# A helical minibinder against a DjlA N-terminal domain

The binder covers a largely helical surface of a Cytophagales co-chaperone DjlA N-terminal domain-containing protein, where leucines, methionines and phenylalanines form a hydrophobic patch bordered by charged residues. The first helix of the 70-residue binder lies against this patch, and its second helix reaches the charged border.

Target: MFGFFENEQTRKVKSHLMNLAALAKADGHLDEREMSFIVAVGRKNGMRADEVRSIVGNASTIRLIIPDNDSERFDQIFDLVDMMLADGVVDDTEMDFCIGMAEKLGFRKDIVQVLVRKISQGVKDGFPRDQIKEDTQAFLGN

Starting binder: QNFDNPSDAFAFMLWAAWVLLKLKRFGKEKEELKRKNGPMTPEQERAWLEKVDRKIERNLDRFEERMRRR

The two are predicted to dock like this:
Amino acid sequence: MFGFFENEQTRKVKSHLMNLAALAKADGHLDEREMSFIVAVGRKNGMRADEVRSIVGNASTIRLIIPDNDSERFDQIFDLVDMMLADGVVDDTEMDFCIGMAEKLGFRKDIVQVLVRKISQGVKDGFPRDQIKEDTQAFLGN
Amino acid sequence: QNFDNPSDAFAFMLWAAWVLLKLKRFGKEKEELKRKNGPMTPEQERAWLEKVDRKIERNLDRFEERMRRR
């Protein structure tokens, strides 16, 4: 009975862990390093290792709790694409993840291409990241 | 990291998902190297894991910097 209600924060953390587990299991295999990483994520969020392992064992569907603020949704996709570019070589799986996430956040399919162009040019021109983000957000509002 | 702010919790999970994608890619690269060159020696395996760990540490440093600015 006490476990019948979860507060919104606990539900969001568990939902995100289920998404991580589903991603890790997508190729039909979850190796030791991937499991250790997922467990470390859960422990940083106040979960015991056995709780995290139970979530991983039950994960089969990606369930995403989306920020309900348009500015925060933009911040998330911007930061994701910026992170992809900062890590160097981009493969098709990373690009597909960004595009899929952009769609789940409610953006057009071409937003990732726009972000790649805007971030790359802004960095080359020496602009601070916050200014690139603000300018890109204003551009897309048109 | 305290995730009372829903936006911070979401950002952390996106970062964690990104790290998992990198781990998957590194695992595929390792298997391709083993297919081309044969099994790794223990020293080769350690060097490869250290490279992977360094890349993840850089990614964590960037994430922590972003969270401090929020």

All structures and binding outcomes here are computed, not measured. Each mutant is built on, and compared with, the incumbent, meaning the best design so far.

## 1. p.Leu21Phe and p.Leu49Asn

Here's what p.Leu21Phe and p.Leu49Asn do to this binder: they raise its predicted affinity, and both are kept. Binder Phe21 retains the leucine's contact with target Phe97 and trades target Leu23 for Thr93 and Glu94. On the second helix, Asn49 hydrogen-bonds to target Arg33, where leucine had no lasting partner. Either the broader ring or the new polar contact could be responsible.

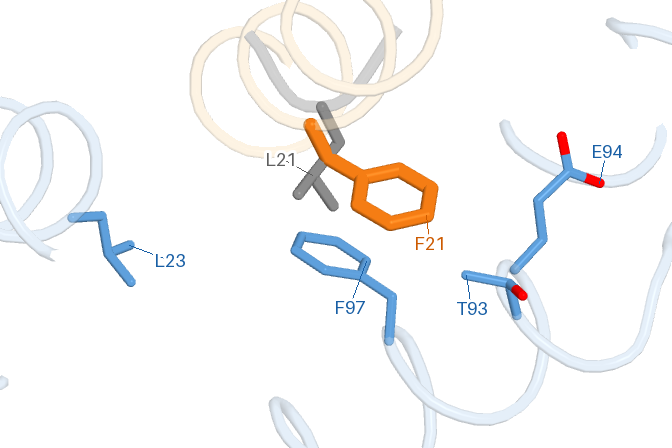
p.Leu21Phe, with the old side chain gray, the new one orange, and target Leu23, Thr93, Glu94 and Phe97 blue. In every panel, a dashed line is a polar contact in that particular model; the text counts only contacts that most of the models share.

## 2. p.Leu23Asn and p.Lys24Ala

Introduced into this binder, p.Leu23Asn and p.Lys24Ala are a major setback for predicted binding. In the incumbent, Leu23 rests against target Arg33, Glu34 and Phe37, while Lys24 forms salt bridges with target Asp27 and Glu34. The mutant cannot be placed reliably, but alanine cannot pair with those acids, and asparagine is a poor stand-in for a hydrophobic side chain.

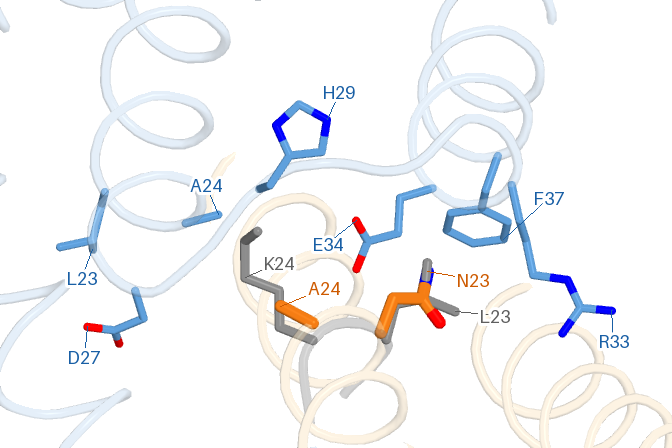
p.Lys24Ala and p.Leu23Asn near target Asp27, Arg33, Glu34 and Phe37.

## 3. p.Asp53Leu and p.Arg62His

Together, p.Asp53Leu and p.Arg62His are predicted to render the binder less potent. The incumbent's second helix pairs Asp53 with target Arg33 and Arg62 with target Asp87. Leucine is uncharged and histidine mostly neutral, so lost salt bridges are a plausible cause, though the mutant's binding geometry is uncertain.

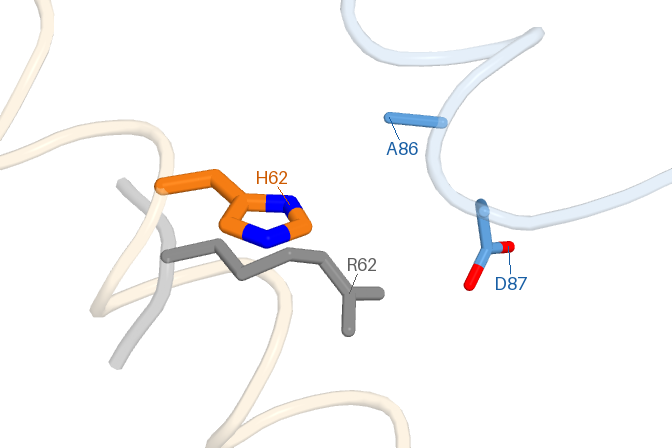
p.Arg62His beside target Ala86 and Asp87.

## 4. p.Phe12Lys and p.Leu20Met

In silico, p.Phe12Lys with p.Leu20Met should lower affinity. Binder Phe12 lies against target Val41 and Lys44, whereas lysine turns to hydrogen-bond with target His16. Binder Met20 keeps the leucine's neighbours, target Leu20, Ala24 and Glu34, and adds Phe37. That makes the exchange of a ring for a charge the likelier culprit, although the two effects cannot be separated.

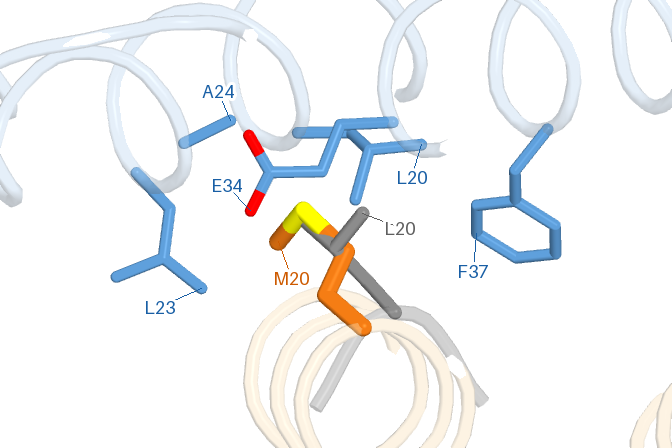
p.Leu20Met among target Leu20, Ala24, Glu34 and Phe37.

## 5. p.Leu20Tyr and p.Asp53Tyr

Once p.Leu20Tyr and p.Asp53Tyr are in the sequence, affinity is expected to be much lower. No dependable model of the complex emerges. Tyrosine may be too bulky for binder position 20, next to target Leu20 and Ala24, and at position 53 it removes the charge that pairs with target Arg33.

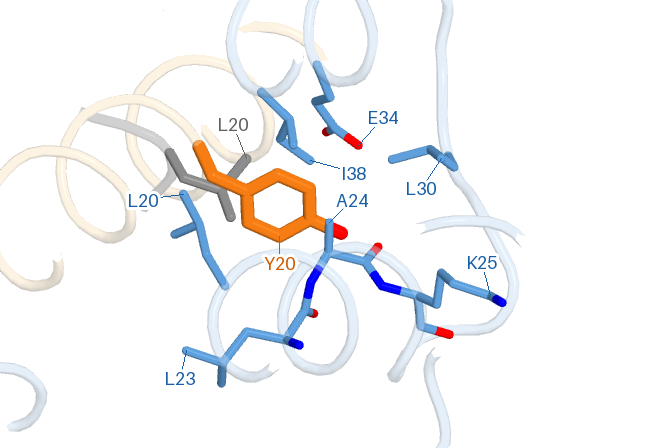
p.Leu20Tyr, superimposed on the incumbent's pose, near target Leu20, Ala24 and Glu34.

## 6. p.Leu14Thr and p.Lys24Val

What p.Leu14Thr and p.Lys24Val do is lower predicted affinity sharply. Binder Leu14 normally touches target Gln76, and replacing Lys24 again removes the partner of target Asp27 and Glu34. Both newcomers are β-branched and may also weaken the first helix, but there is no trustworthy pose to check this against.

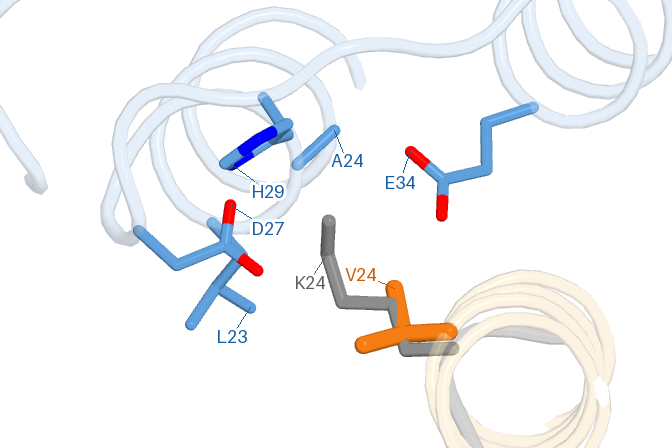
p.Lys24Val, superimposed on the incumbent's pose, near target Ala24, Asp27 and Glu34.

## 7. p.Met13Tyr and p.Trp15Phe

In this binder, p.Met13Tyr and p.Trp15Phe are a large improvement for predicted binding, and the mutant becomes the incumbent. Binder Met13 touched target His16, Leu17 and Val41; tyrosine keeps His16 and spreads across Asn19, Leu20 and Leu64. Binder Phe15 holds target Met83 but lets go of Phe37. Nearby, binder Ser7 gains hydrogen bonds to target Glu72 and Gln76. The tyrosine's broad packing is an attractive explanation, though it is not tested alone.

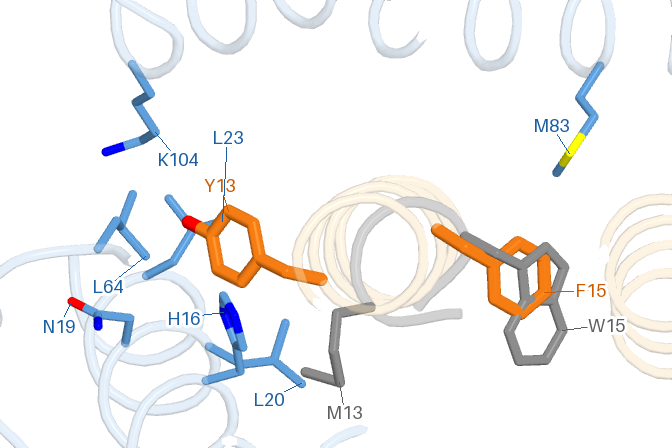
p.Met13Tyr and p.Trp15Phe with target His16, Asn19, Leu20, Leu64 and Met83.

## 8. p.Ala17Leu, p.Val19Ser and p.Lys22Leu

The combination of p.Ala17Leu, p.Val19Ser and p.Lys22Leu renders the modelled binder far less potent. Along the incumbent's first helix, Ala17 meets target Phe97, Val19 meets target Phe37, and Lys22 pairs with target Asp87. Crowding, lost hydrophobic contact and a lost charge could each contribute, but the mutant's placement is too uncertain to say.

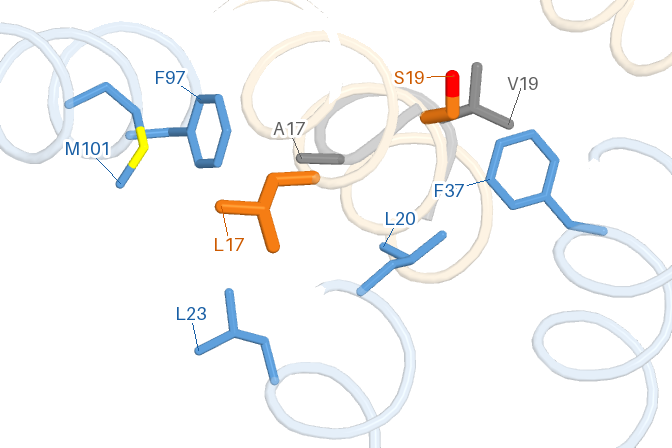
p.Ala17Leu and p.Val19Ser near target Phe37, Phe97 and Met101.

## 9. p.Gln1Met, p.Phe15Trp and p.Lys55Trp

In silico, p.Gln1Met, p.Phe15Trp and p.Lys55Trp should raise affinity, and all three are carried forward. Binder Gln1 only grazed target Lys44 and Asn45, whereas methionine settles against Val41 and Asn45. Restoring binder Trp15 recovers the contact with target Phe37. Binder Trp55 leans on and hydrogen-bonds to target Asp87, where lysine made no consistent contact. Each adds interface, so the gain may be shared.

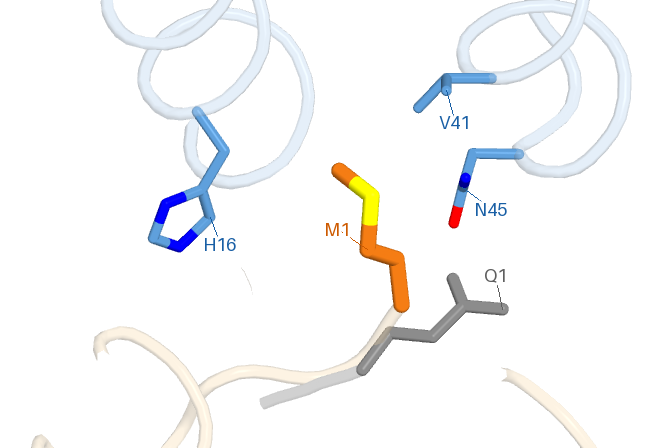
p.Gln1Met with target His16, Val41 and Asn45, the previous binder superimposed on the new pose.

## 10. p.Tyr13Leu, p.Ala17Thr and p.Leu23Phe

With p.Tyr13Leu, p.Ala17Thr and p.Leu23Phe in the sequence, computed affinity is much lower. Binder Leu13 still touches target His16 but loses Leu64 and the tyrosine's hydrogen bonds to His16 and Asn19. Binder Thr17 presses against target Phe97 and Met101 where alanine made only glancing contact, and binder Phe23 keeps the leucine's partners. Position 13 shows the clearest loss, though crowding at 17 is also possible.

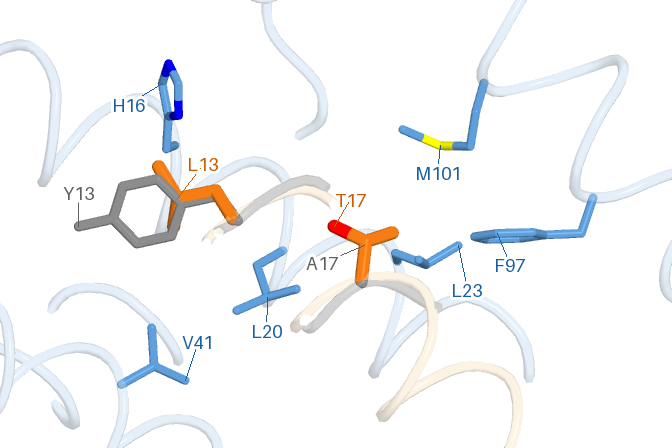
p.Tyr13Leu and p.Ala17Thr with target His16, Phe97 and Met101, the incumbent superimposed on the new pose.

## 11. p.Trp18Arg and p.Asp53Gln

Introduced together, p.Trp18Arg and p.Asp53Gln are a severe setback for predicted binding. Binder Trp18 sits among target Leu80, Met84, Asp87 and Phe97. Arginine keeps Met84 and forms a salt bridge with target Glu94, but abandons Leu80 and Phe97, probably a poor trade in so hydrophobic a site. Binder Gln53 merely brushes target Ser36, losing the aspartate's hydrogen bond there and its salt bridge to target Arg33.

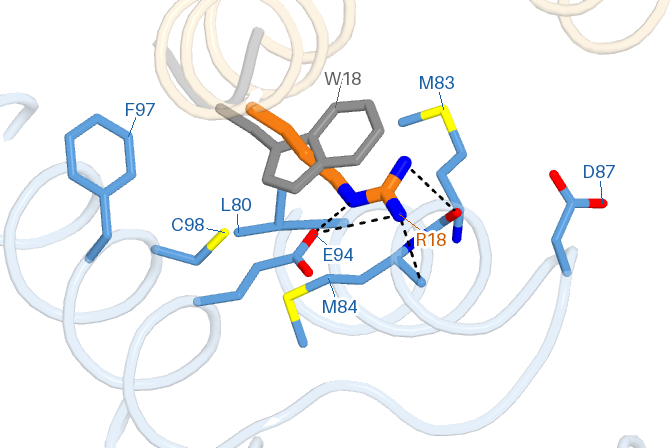
p.Trp18Arg among target Leu80, Met84, Glu94 and Phe97.

## 12. p.Met1Ser and p.Tyr13Asp

The pair p.Met1Ser and p.Tyr13Asp is expected to render the binder less potent. Binder Ser1 hydrogen-bonds to target Gln9 and Asn45 but leaves Val41. Binder Asp13 keeps a hydrogen bond to target His16 but no longer reaches Asn19 or Leu64. These small polar residues apparently cannot repay the packing they give up.

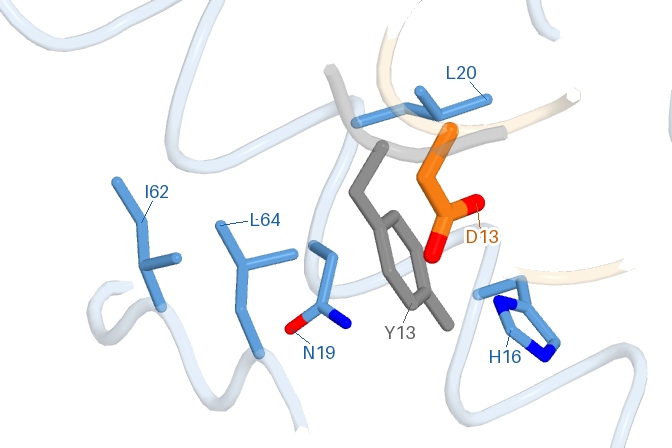
p.Tyr13Asp near target His16, Asn19 and Leu64.

## 13. p.Ala16Ile and p.Trp18Tyr

By calculation, p.Ala16Ile and p.Trp18Tyr should lower affinity. Binder Ile16 extends from target Phe37 to Ala21, Ala24 and Ile38. Binder Tyr18 keeps much of the tryptophan's packing, with its hydrogen bond going to target Asp87 instead of Glu94. These local contacts do not explain the decline, although binder Met1 loses its packing and Tyr13 its hydrogen bond to target His16, suggesting a shifted fit.

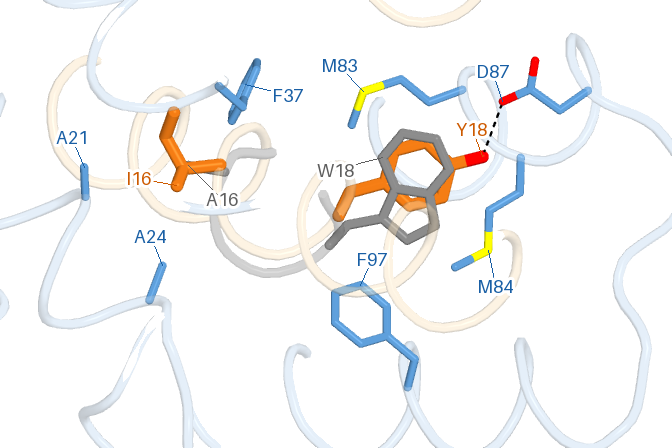
p.Trp18Tyr and p.Ala16Ile with target Ala24, Phe37, Met84, Asp87 and Phe97.

## 14. p.Phe3Leu, p.Asp53Glu and p.Leu60Ile

Once p.Phe3Leu, p.Asp53Glu and p.Leu60Ile are in place, predicted affinity is lower. Binder Leu3 still meets target His16, and binder Ile60 adds target Phe37 to Ala40, Val41 and Lys44. Binder Glu53 keeps its charge yet loses the salt bridge to target Arg33, and binder Asn49 loses that arginine too. Side-chain length may therefore matter here as well as charge.

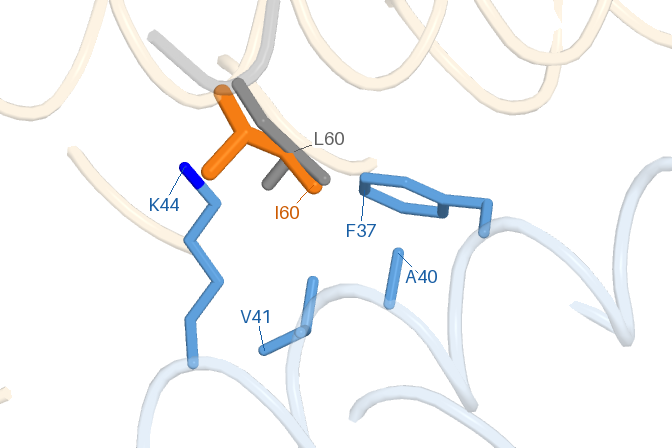
p.Leu60Ile against target Phe37, Ala40, Val41 and Lys44.

## 15. p.Trp55Lys and p.Arg66Lys

Here's what p.Trp55Lys and p.Arg66Lys do: they greatly lower modelled affinity. Binder position 55 loses its hold on target Asp87. Binder Lys66 preserves the arginine's salt bridge to target Asp82 and adds one to Asp79, but sits near the like charge of target Arg129. The result fits a useful role for Trp55, with repulsion a possible further cost.

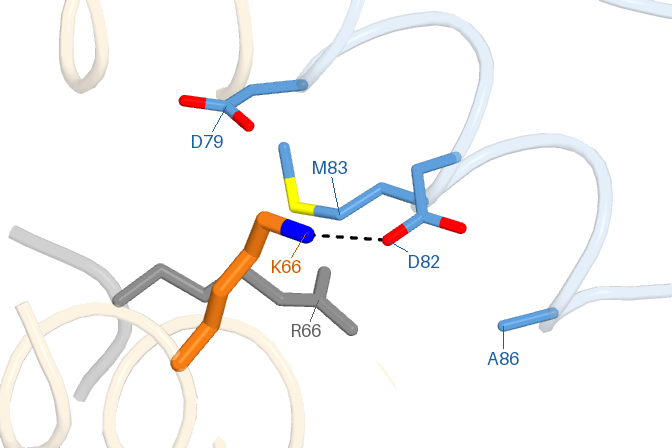
p.Arg66Lys beside target Asp79, Asp82 and Met83.

## 16. p.Leu20Ser and p.Lys22Arg

Placed in this binder, p.Leu20Ser and p.Lys22Arg are a large setback for predicted binding. Binder Leu20 nestles among target Leu23, Ala24, Glu34 and Phe37, whereas serine offers only a hydrogen bond to Glu34. Binder Arg22 preserves the lysine's salt bridges to target Asp87 and Glu94, so suspicion falls on the vacated hydrophobic site.

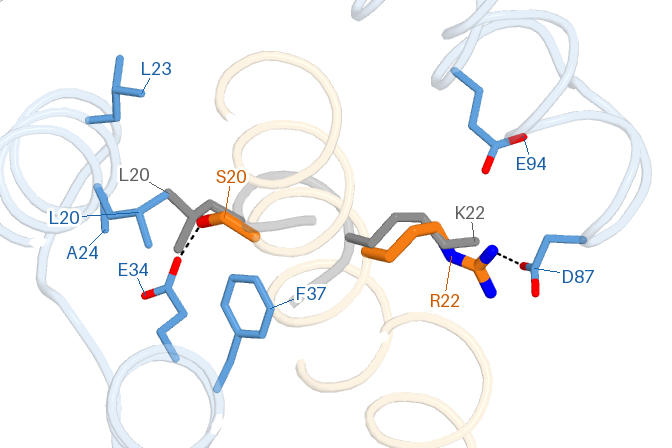
p.Leu20Ser and p.Lys22Arg with target Glu34, Phe37, Asp87 and Glu94.

## 17. p.Tyr13Phe, p.Asn49Asp and p.Asn59Gln

Together, p.Tyr13Phe, p.Asn49Asp and p.Asn59Gln are predicted to render the binder far less potent. Binder Phe13 still lies against target Asn19 and Leu64 but, lacking the hydroxyl, loses the hydrogen bonds to His16 and Asn19. Binder Asp49 exchanges hydrogen bonds and packing with target Arg33 for a salt bridge, and binder Gln59 keeps the hydrogen bond to target Asp87. The hydroxyl may matter, though position 49 could share the blame.

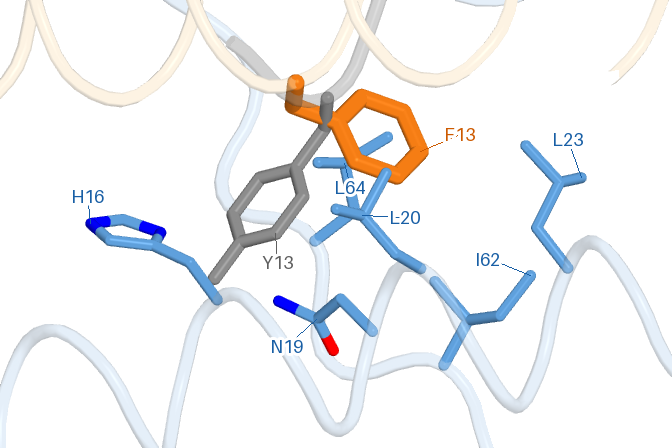
p.Tyr13Phe near target His16, Asn19, Leu20 and Leu64.

## 18. p.Phe3Tyr and p.Val19Trp

In silico, p.Phe3Tyr and p.Val19Trp should lower affinity substantially. Binder Tyr3 stays on target His16, and binder Trp19 keeps target Phe37 while adding Met83, so neither shows an obvious local defect. Elsewhere, binder Met1 loses its packing against target Val41 and Asn45, and binder Leu14 leaves target Leu80. The extra bulk may unsettle the wider fit.

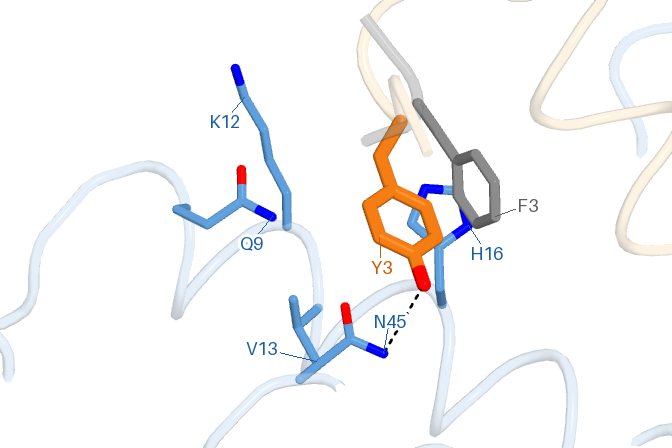
p.Phe3Tyr near target Gln9, Lys12 and His16.

## The best design and what the target asks of it

Mutant 9 is the best overall, with far better predicted binding than the start. It carries p.Gln1Met, p.Met13Tyr, p.Leu21Phe, p.Leu49Asn and p.Lys55Trp, with position 15 back at its original tryptophan.

Final binder: MNFDNPSDAFAFYLWAAWVLFKLKRFGKEKEELKRKNGPMTPEQERAWNEKVDRWIERNLDRFEERMRRR

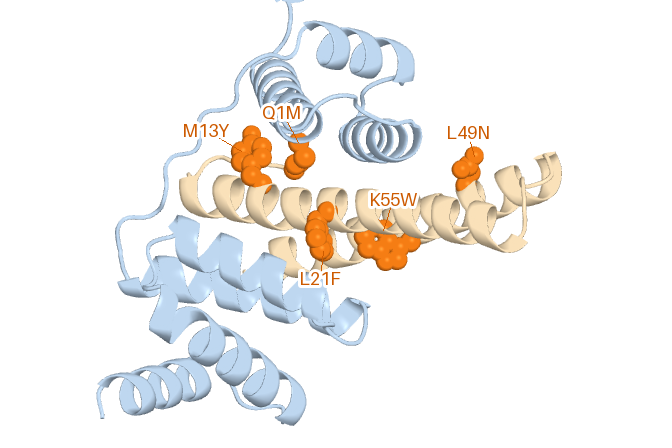
The whole final complex, with the target pale blue, the binder pale orange and side chains that differ from the start as orange spheres.

Every mutant combines substitutions, so preferences at single positions are inferences. On the binder's first helix, the predictions favor Tyr13 to pack and hydrogen-bond at target His16 and Asn19, Trp18 against target Leu80, Met84 and Phe97, Leu20 beside target Ala24, and Phe21 on target Phe97. At the N-terminus, Met1 extends the packing to target Val41.

Around the border, they favor binder Lys24 for target Asp27 and Glu34, binder Asn49 and the short acid Asp53 for target Arg33, and binder Lys22, Trp55 and Arg62 around target Asp87. They argue against enlarging binder Ala16, Ala17 or Val19, putting small polar or charged residues at the packing positions, and removing the border's charges. Even conservative exchanges deserve caution, and added contacts do not by themselves mean better predicted binding.